A methionine on one helix of the STAS/SEC14 domain-containing protein from Zooshikella lay at the middle of the site, with a tyrosine one turn away and an arginine on each flank. The binder was a 118-residue nanobody, numbered here sequentially rather than by an antibody scheme. Every structure and binding effect below was computed, and none was measured.

Target: MKNDPVLKRIKATFDPQLQYIQVEAVEIDSHLLRHARKKVLKACQQNNNYRLLVFLKEMGESVHQNAMDYYSFATSFFSEGFPQNTQIAIITTPTNYGAESVTRIAKDRRVNIKLFYEEQEAKKWLLGKT

Starting nanobody: QVQLQESGGGLVQAGGSLRLSCAASGYTSSINIMGWYRQAPGKEREFVAAIARDGFPYYADSVKGRFTISRDNAKNTVYLQMNSLKPEDTAVYYCAALVLGEYDRTYWGQGTQVTVSS

Here is the predicted structure of the unmutated complex.
């Protein structure tokens, strides 16, 4: 196992009862976002499941300084291997402006993605209960 | 390696226009996104505009409606048309190119000065 700069910063685990991939992400630099996403995609492919519950802690990066990385990330979900039926619930804080920016741009590119501040509301949406 | 060369900066009166160009050389086939940042004295560098290879643009709110980014993929050149310039647009403008790989990398030009006098 080589030095993986996101090894301890992202975990993706399949929930076989509820049928989604749970992702826990901590402090991922903007230039590593696509690398981190590739690890999530592998977990989706291994389990043939593209419903994502993402717990995301923000680490203070300025949207103004990292906009091209966020733009690149947000516009490349489908071109980098996610199918059109992918559904992504992002659980974060109201001050995570990077997550807000990525979500808005990805929605413009027709990704089924939504931002939440409470786990229960994210699960209701992801599982179709509401 | 990617090298970026900006041109088109200068001195202009408020309300005027300038057109910046940035030509890329080197391993240009690996460039996905090109764009512009700017930095005024005593301030942090800030995003201005970017454009993907497919021509889809993205703008900072402060320049939306006044600036237009465009790209000539055959020439590996990005342009920034700046209209209705204001003194607060005064800054060094940096061309940036995002190269995608296992780890994404941004290359920067040397910068070109834009000064908007009142």
């Amino acid at each position: 196992m080589k030095n993986d700069p996101v090894l301890k910063r992202i975990k993706a685990t399949f929930d076989p009862q509820l049928q989604y991939i749970q992702v826990e992400a901590v402090e991922i630099d903007s230039h590593l976002l696509r690398h981190a996403r590739k690890k999530v995609l592998k977990a989706c492919q291994q389990n043939n499941n593209y419903r994502l519950l993402v717990f995301l802690k923000e680490m203070g990066e300025s949207v103004h300084q990292n906009a091209m990385d966020y733009y690149s990330f947000a516009t490349s979900f489908f071109s980098e291997g996610f199918p059109q039926n992918t559904q992504i619930a992002i659980i974060t804080t109201p001050t995570n402006y990077g997550a807000e920016s990525v979500t808005r741009i990805a929605k413009d590119r027709r990704v089924n993605i939504k931002l939440f501040y409470e786990e229960q509301e994210a699960k209701k949406w992801l599982l179709g209960k509401t | 390696q990617v090298q970026l060369q900006e041109s088109g900066g200068g001195l202009v009166q408020a309300g005027g226009s300038l057109r910046l160009s940035c030509a890329a050389s080197g391993y240009t086939s690996s460039i996905n996104i090109m764009g512009w940042y700017r930095q005024a004295p005593g301030k942090e560098r800030e995003f201005v505009a970017a454009i993907a290879r497919d021509g889809f643009p993205y703008y900072a709110d402060s320049v939306k409606g006044r600036f237009t980014i465009s790209r000539d993929n055959a020439k590996n050149t990005v342009y920034l048309q700046m209209n209705s310039l204001k003194p607060e647009d005064t800054a060094v403008y940096y061309c940036a190119a995002l190269v995608l790989g296992e780890y994404d990398r941004t290359y920067w030009g040397q910068g070109t000065q834009v000064t908007v006098s009142s």

In the starting model, the nanobody's I33, Y37, A96 and L98 surrounded the target's M68, while CDR2 covered the target's Y71 and CDR3 reached its R34. Each variant was compared with the parent sequence, the best design up to that point.

The first variant, D54N+F56M+Y58S, changed CDR2. D54 had grazed the target's R109, F56 had packed against Y71 and R109 with a backbone hydrogen bond to Y71, and Y58 had rested on Y71 and I105. Checked in silico, it looked like a downgrade. N54 still grazed R109, M56 only brushed its partners, and S58 kept Y71 but lost I105. Thinner cover over this patch may have been the cost, though no substitution could be blamed individually.

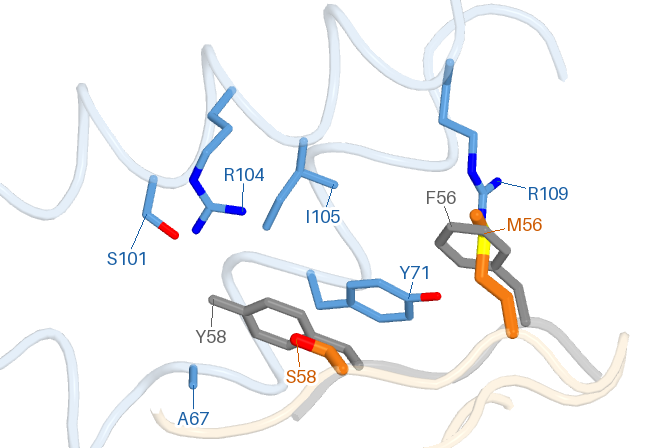
Y58S and F56M near the target's Y71, I105 and R109, with old side chains gray, new ones orange and target residues blue. Only one of the repeated predictions is pictured each time, with dashes for its possible hydrogen bonds; only those that persist from model to model count as bonds in the text.

G101N+T106P altered CDR3 residues that lightly touched the target's R34 and D69, respectively. With both applied, predicted binding was reduced. The variant had no reliable pose, so contacts could not explain the result. Removing a glycine and adding a proline both restrict a backbone, which may have disturbed the loop.

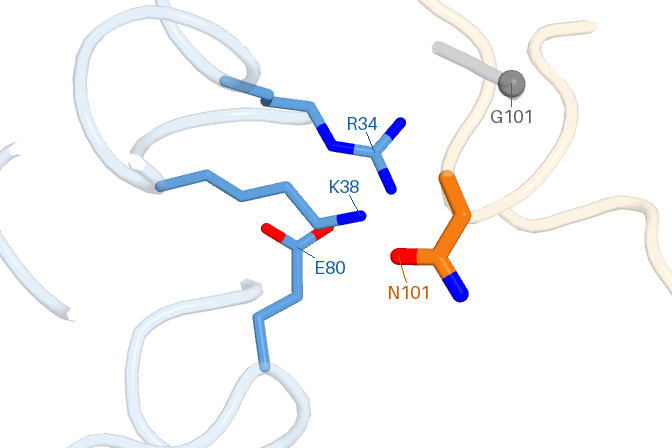
G101N beside the target's R34, K38 and E80.

In G35I+L100N, the CDR1 glycine had just reached the target's M68, and the CDR3 leucine had lain against R34. The pair was predicted to strongly disfavor complex formation. No dependable pose emerged. Isoleucine may have crowded M68, but its effect could not be separated from that of the asparagine.

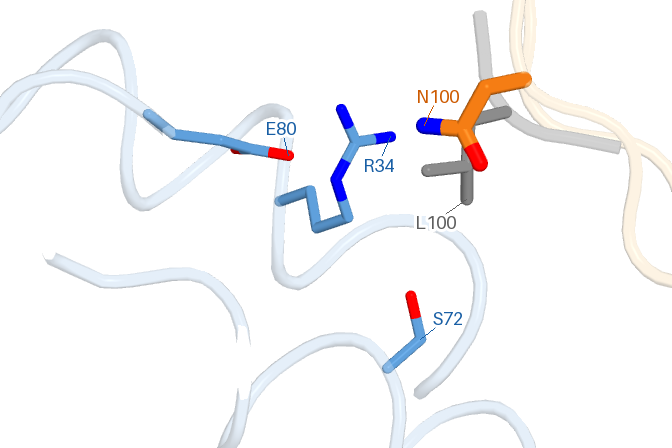
L100N, overlaid on the parent's pose, with the target's R34, S72 and E80.

G35I+L98F+G101A enlarged both of those glycines along with L98, which had packed against the target's M68 and D69. In silico, this looked like a large downgrade. The model again failed to place the nanobody convincingly, perhaps because added bulk left too little room for M68.

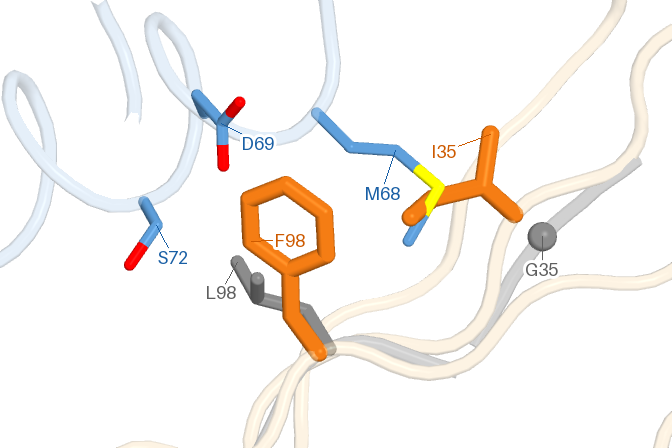
L98F and G35I, overlaid on the parent's pose, with the target's M68, D69 and S72.

F56A+Y58G+T106S trimmed the CDR2 aromatics that covered the target's Y71, plus the threonine at the edge of D69. With these applied, expected binding fell sharply. No binding mode could be trusted. Alanine and glycine would offer Y71 and I105 little to pack against, a plausible cause.

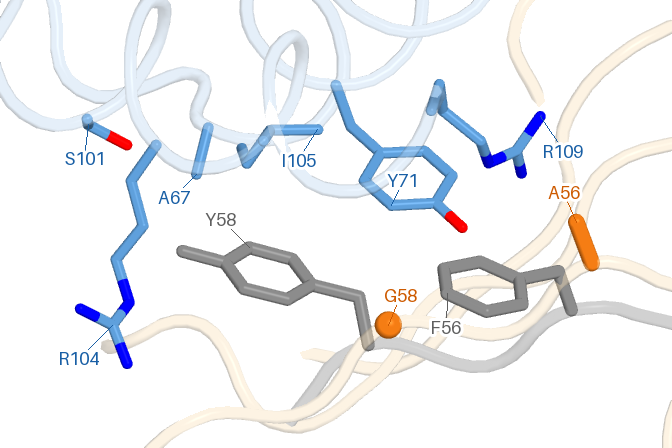
Y58G and F56A near the target's Y71, I105 and R109.

G35M changed only the glycine bordering the target's M68. It was predicted to disfavor complex formation heavily. Although there was no credible pose to inspect, the substitution stood alone, and every variant with a side chain here had fared very poorly. The glycine probably supplied space that the target's methionine needed.

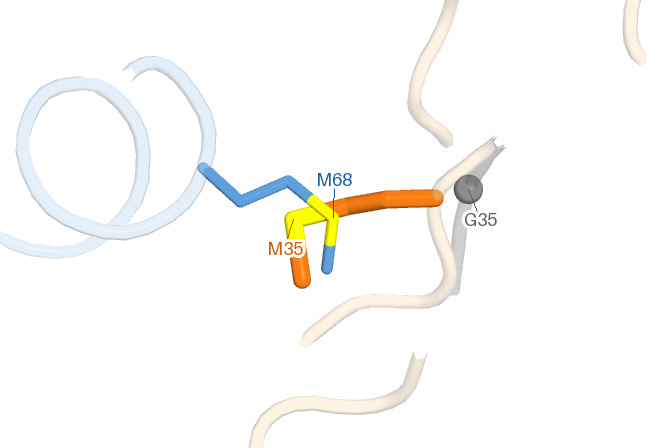
G35M, overlaid on the parent's pose, with the target's M68.

F56D+Y58L replaced the phenylalanine lying on the target's Y71 and R109 and the tyrosine lying on Y71 and I105. Checked in silico, it looked like an upgrade, and it became the parent sequence. D56 gave up the ring's packing but kept the backbone hydrogen bond to Y71, while L58 held both Y71 and I105. Neither ring was therefore essential in the model. Leucine may have preserved the hydrophobic cover that serine and glycine could not, and aspartate may have suited the nearby positive charge of R109, but the two were not tested apart.

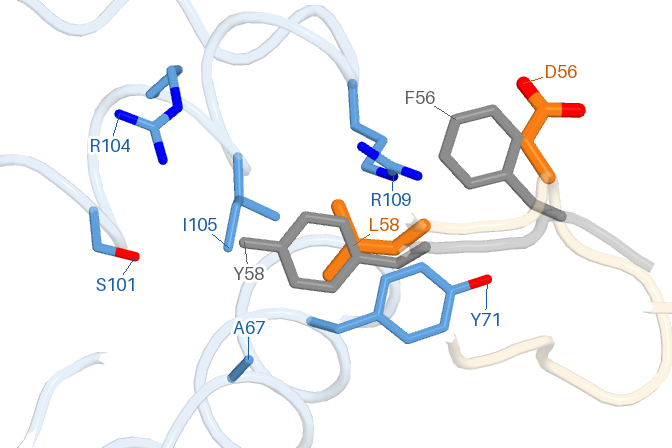
Y58L and F56D near the target's Y71, I105 and R109.

L98R put a long, charged side chain in place of a leucine that, in this parent, packed against the target's M68. With it applied, predicted binding was greatly reduced. The complex had no well-defined pose. In this sequence background, the arginine may have been unable to settle between the acidic D69 and the like-charged R34.

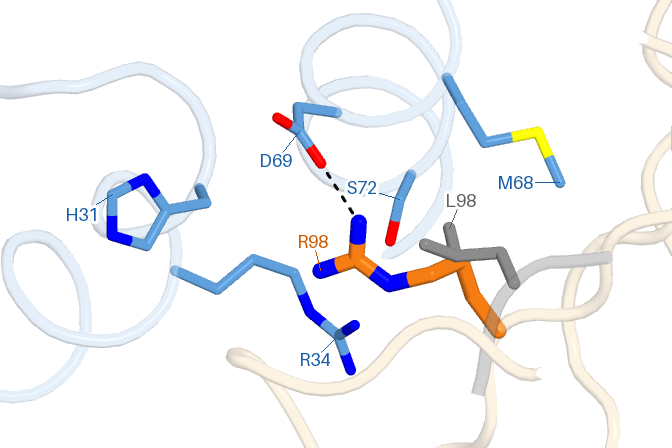
L98R among the target's H31, R34, M68, D69 and S72.

L100P replaced the CDR3 leucine resting on the target's R34. It likely left complex formation about unaffected in the model, and was not kept. Proline only skimmed R34, and the nanobody's Y37 lost a hydrogen bond to the Q65 backbone. Meanwhile its D54 gained a salt bridge with R109, L98 met D69, and E102 met the target's H35. These shifts may have canceled out.

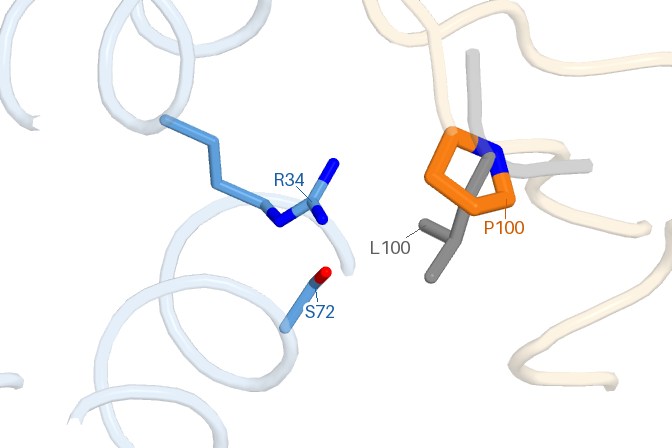
L100P beside the target's R34 and S72.

A52N changed a CDR2 alanine that packed against the target's Y71 and hydrogen-bonded to it through the backbone. In silico it looked like a wash, so the parent sequence stayed. N52 made only glancing contact with Y71 and R109, and the bond from Y37 to Q65 disappeared. New packing of the nanobody's L98 against D69 may have helped compensate.

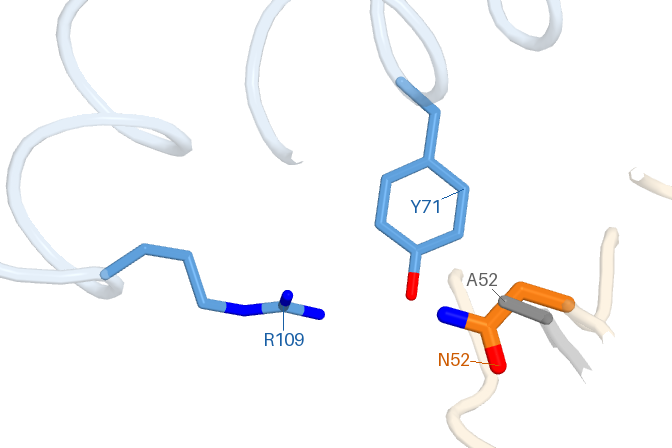
A52N beside the target's Y71 and R109.

L98H+E102P exchanged the leucine on the target's M68 and a glutamate that grazed its H35. With both applied, binding was expected to weaken. H98 kept M68 and added S72, the nanobody's D54 formed a salt bridge with R109, and P102 had no lasting contact. These contacts did not readily explain the decline, although proline could have strained CDR3.

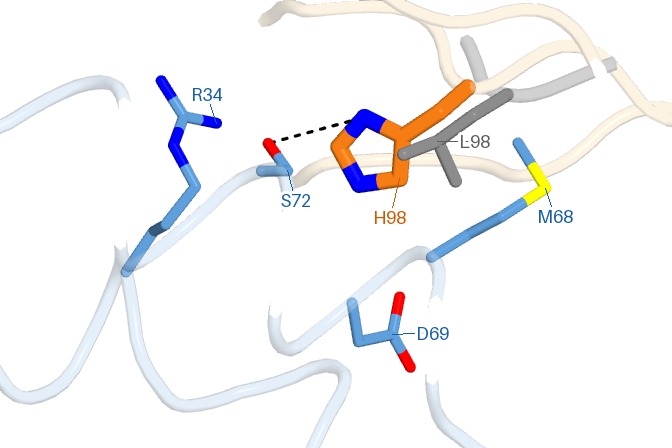
L98H among the target's R34, M68, D69 and S72.

In I33W+I51V, the CDR1 isoleucine had spanned the target's M68, Y71 and S72, while the CDR2 isoleucine had only brushed Y71. The pair was predicted to disfavor complex formation. W33 retained M68 and S72 but lost Y71, and V51 fell out of steady contact. The nanobody also lost A52's packing against Y71, D56's backbone bond to it, and Y37's bond to Q65. The bulky tryptophan may have pushed CDR2 off the tyrosine, though valine could have contributed.

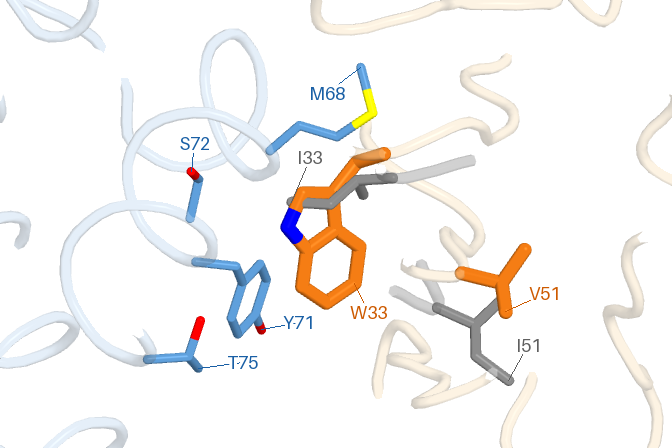
I33W and I51V near the target's M68, Y71, S72 and T75.

N32D altered a CDR1 asparagine that had no persistent contact with the target. Checked in silico, it looked like an upgrade and joined the parent sequence. D32 made no persistent contact either, so the interface offered no direct explanation. A change in loop shape or longer-range electrostatics was possible.

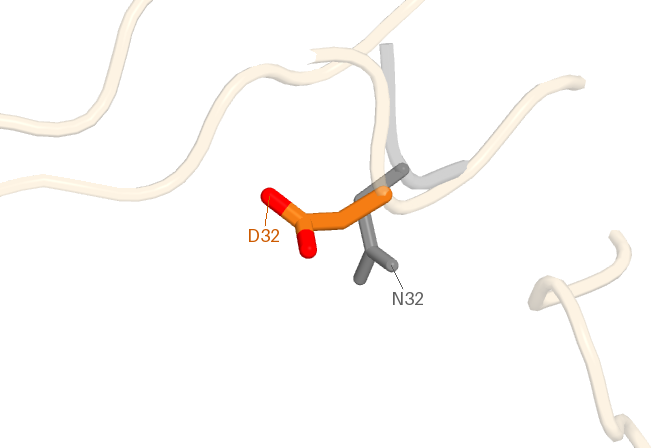
N32D, with no target residue close enough to be drawn.

P57T replaced a CDR2 proline whose backbone hydrogen-bonded to the target's R109. With it applied, predicted binding was maintained, and the parent sequence was unchanged. The T57 backbone bonded to both R109 and Y71. The nanobody's D56 gained packing and a hydrogen bond with Y71, and F47 reached M68, but A52 lost its hold on Y71. The loop seemed to have traded one grip on the tyrosine for another.

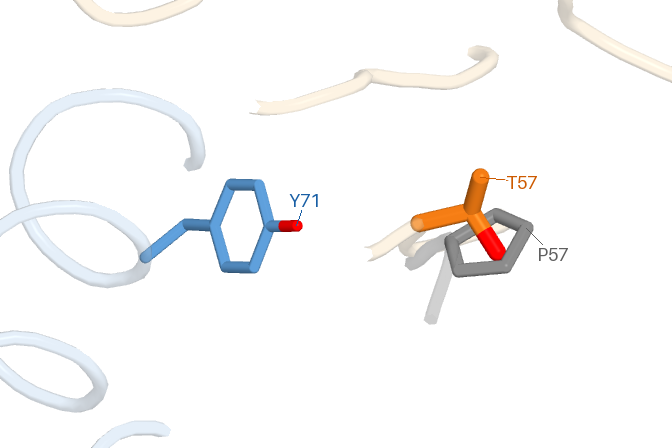
P57T beside the target's Y71.

I51V+L58R+L100Y changed the isoleucine at the edge of the target's Y71, the leucine on Y71 and I105, and the leucine on R34. Together they were predicted to strongly disfavor complex formation. No reliable pose was found. Arginine at 58 would bring positive charge to a hydrophobic patch near R109, making it a reasonable but unproven suspect.

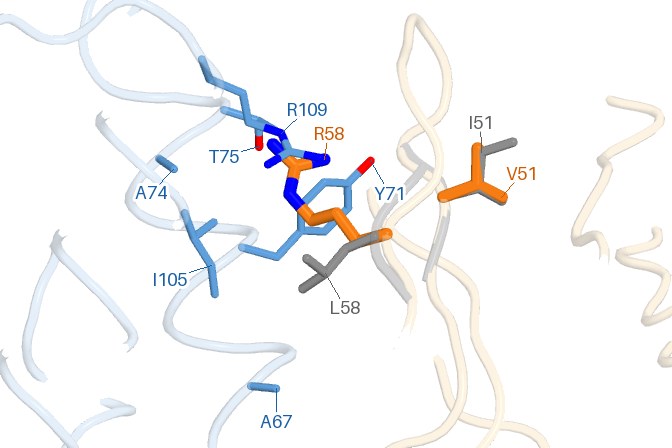
L58R and I51V, overlaid on the parent's pose, with the target's Y71, I105 and R109.

A52N+P57T+L98R combined substitutions at the alanine on the target's Y71, the proline bonded to R109, and the leucine on M68. In silico, the combination looked like an upgrade and became the parent sequence. N52 packed against Y71, and the T57 backbone bonded to Y71 and R109. R98 lay along M68, D69 and S72, forming a salt bridge with D69 and a hydrogen bond with S72 despite the like charge of R34 nearby. In the framework, E44 gained a hydrogen bond to Q65, and F47 packed against H64 and M68.

Separately, A52N and P57T had been neutral and L98R very unfavorable, so the substitutions apparently depended on their context. The altered CDR2, or the D32 acquired since L98R was tried alone, may have allowed the arginine to seat.

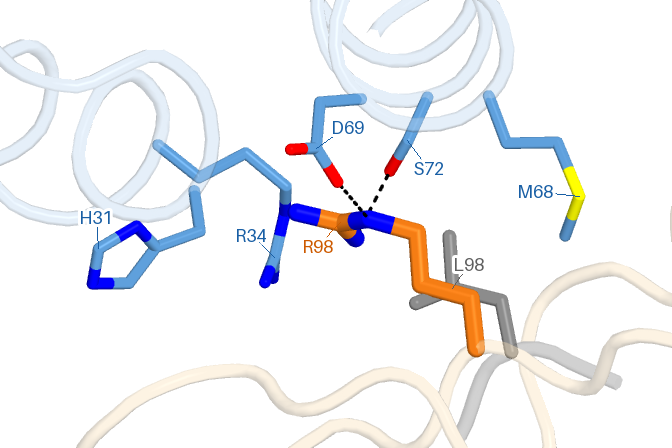
L98R with the target's H31, R34, M68, D69 and S72.

That variant was the best overall, carrying N32D+A52N+F56D+P57T+Y58L+L98R. It was predicted to bind far better than the starting nanobody, with moderate confidence in the modelled interface. In this model its D32 also hydrogen-bonded to the target's S72, and its D56 formed a salt bridge with R109.

Final nanobody: QVQLQESGGGLVQAGGSLRLSCAASGYTSSIDIMGWYRQAPGKEREFVAAINRDGDTLYADSVKGRFTISRDNAKNTVYLQMNSLKPEDTAVYYCAARVLGEYDRTYWGQGTQVTVSS

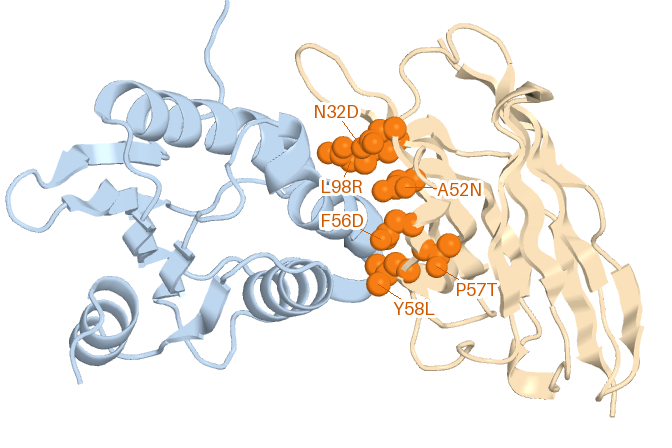
The final complex, with the target pale blue, the nanobody pale orange and the side chains that differ from the start as orange spheres.

For this target, the predictions favored a snug but uncrowded pocket around M68, lined by the nanobody's I33, Y37, F47 and A96, with glycine kept at 35. Framework residues Y37, E44 and F47 supplied hydrogen bonds along the target's H64 to M68 stretch, though they were never varied. Around the target's Y71, the predictions favored a hydrophobic side chain such as leucine at 58 to reach I105, with backbone hydrogen bonds from 56 and 57. The best model met the flanking arginines with acids, D56 for R109 and D104 for R34. Aspartate was also preferred at the nanobody's position 32, while 52, 57 and 100 tolerated some change. Arginine at 98 could pair with the target's D69, but was favored only alongside D32, N52 and T57. Added bulk at 35 was the clearest thing to avoid. Tryptophan at 33, a tiny or positive side chain at 58, and proline at 102 or 106 also warranted caution, although each appeared only in combinations.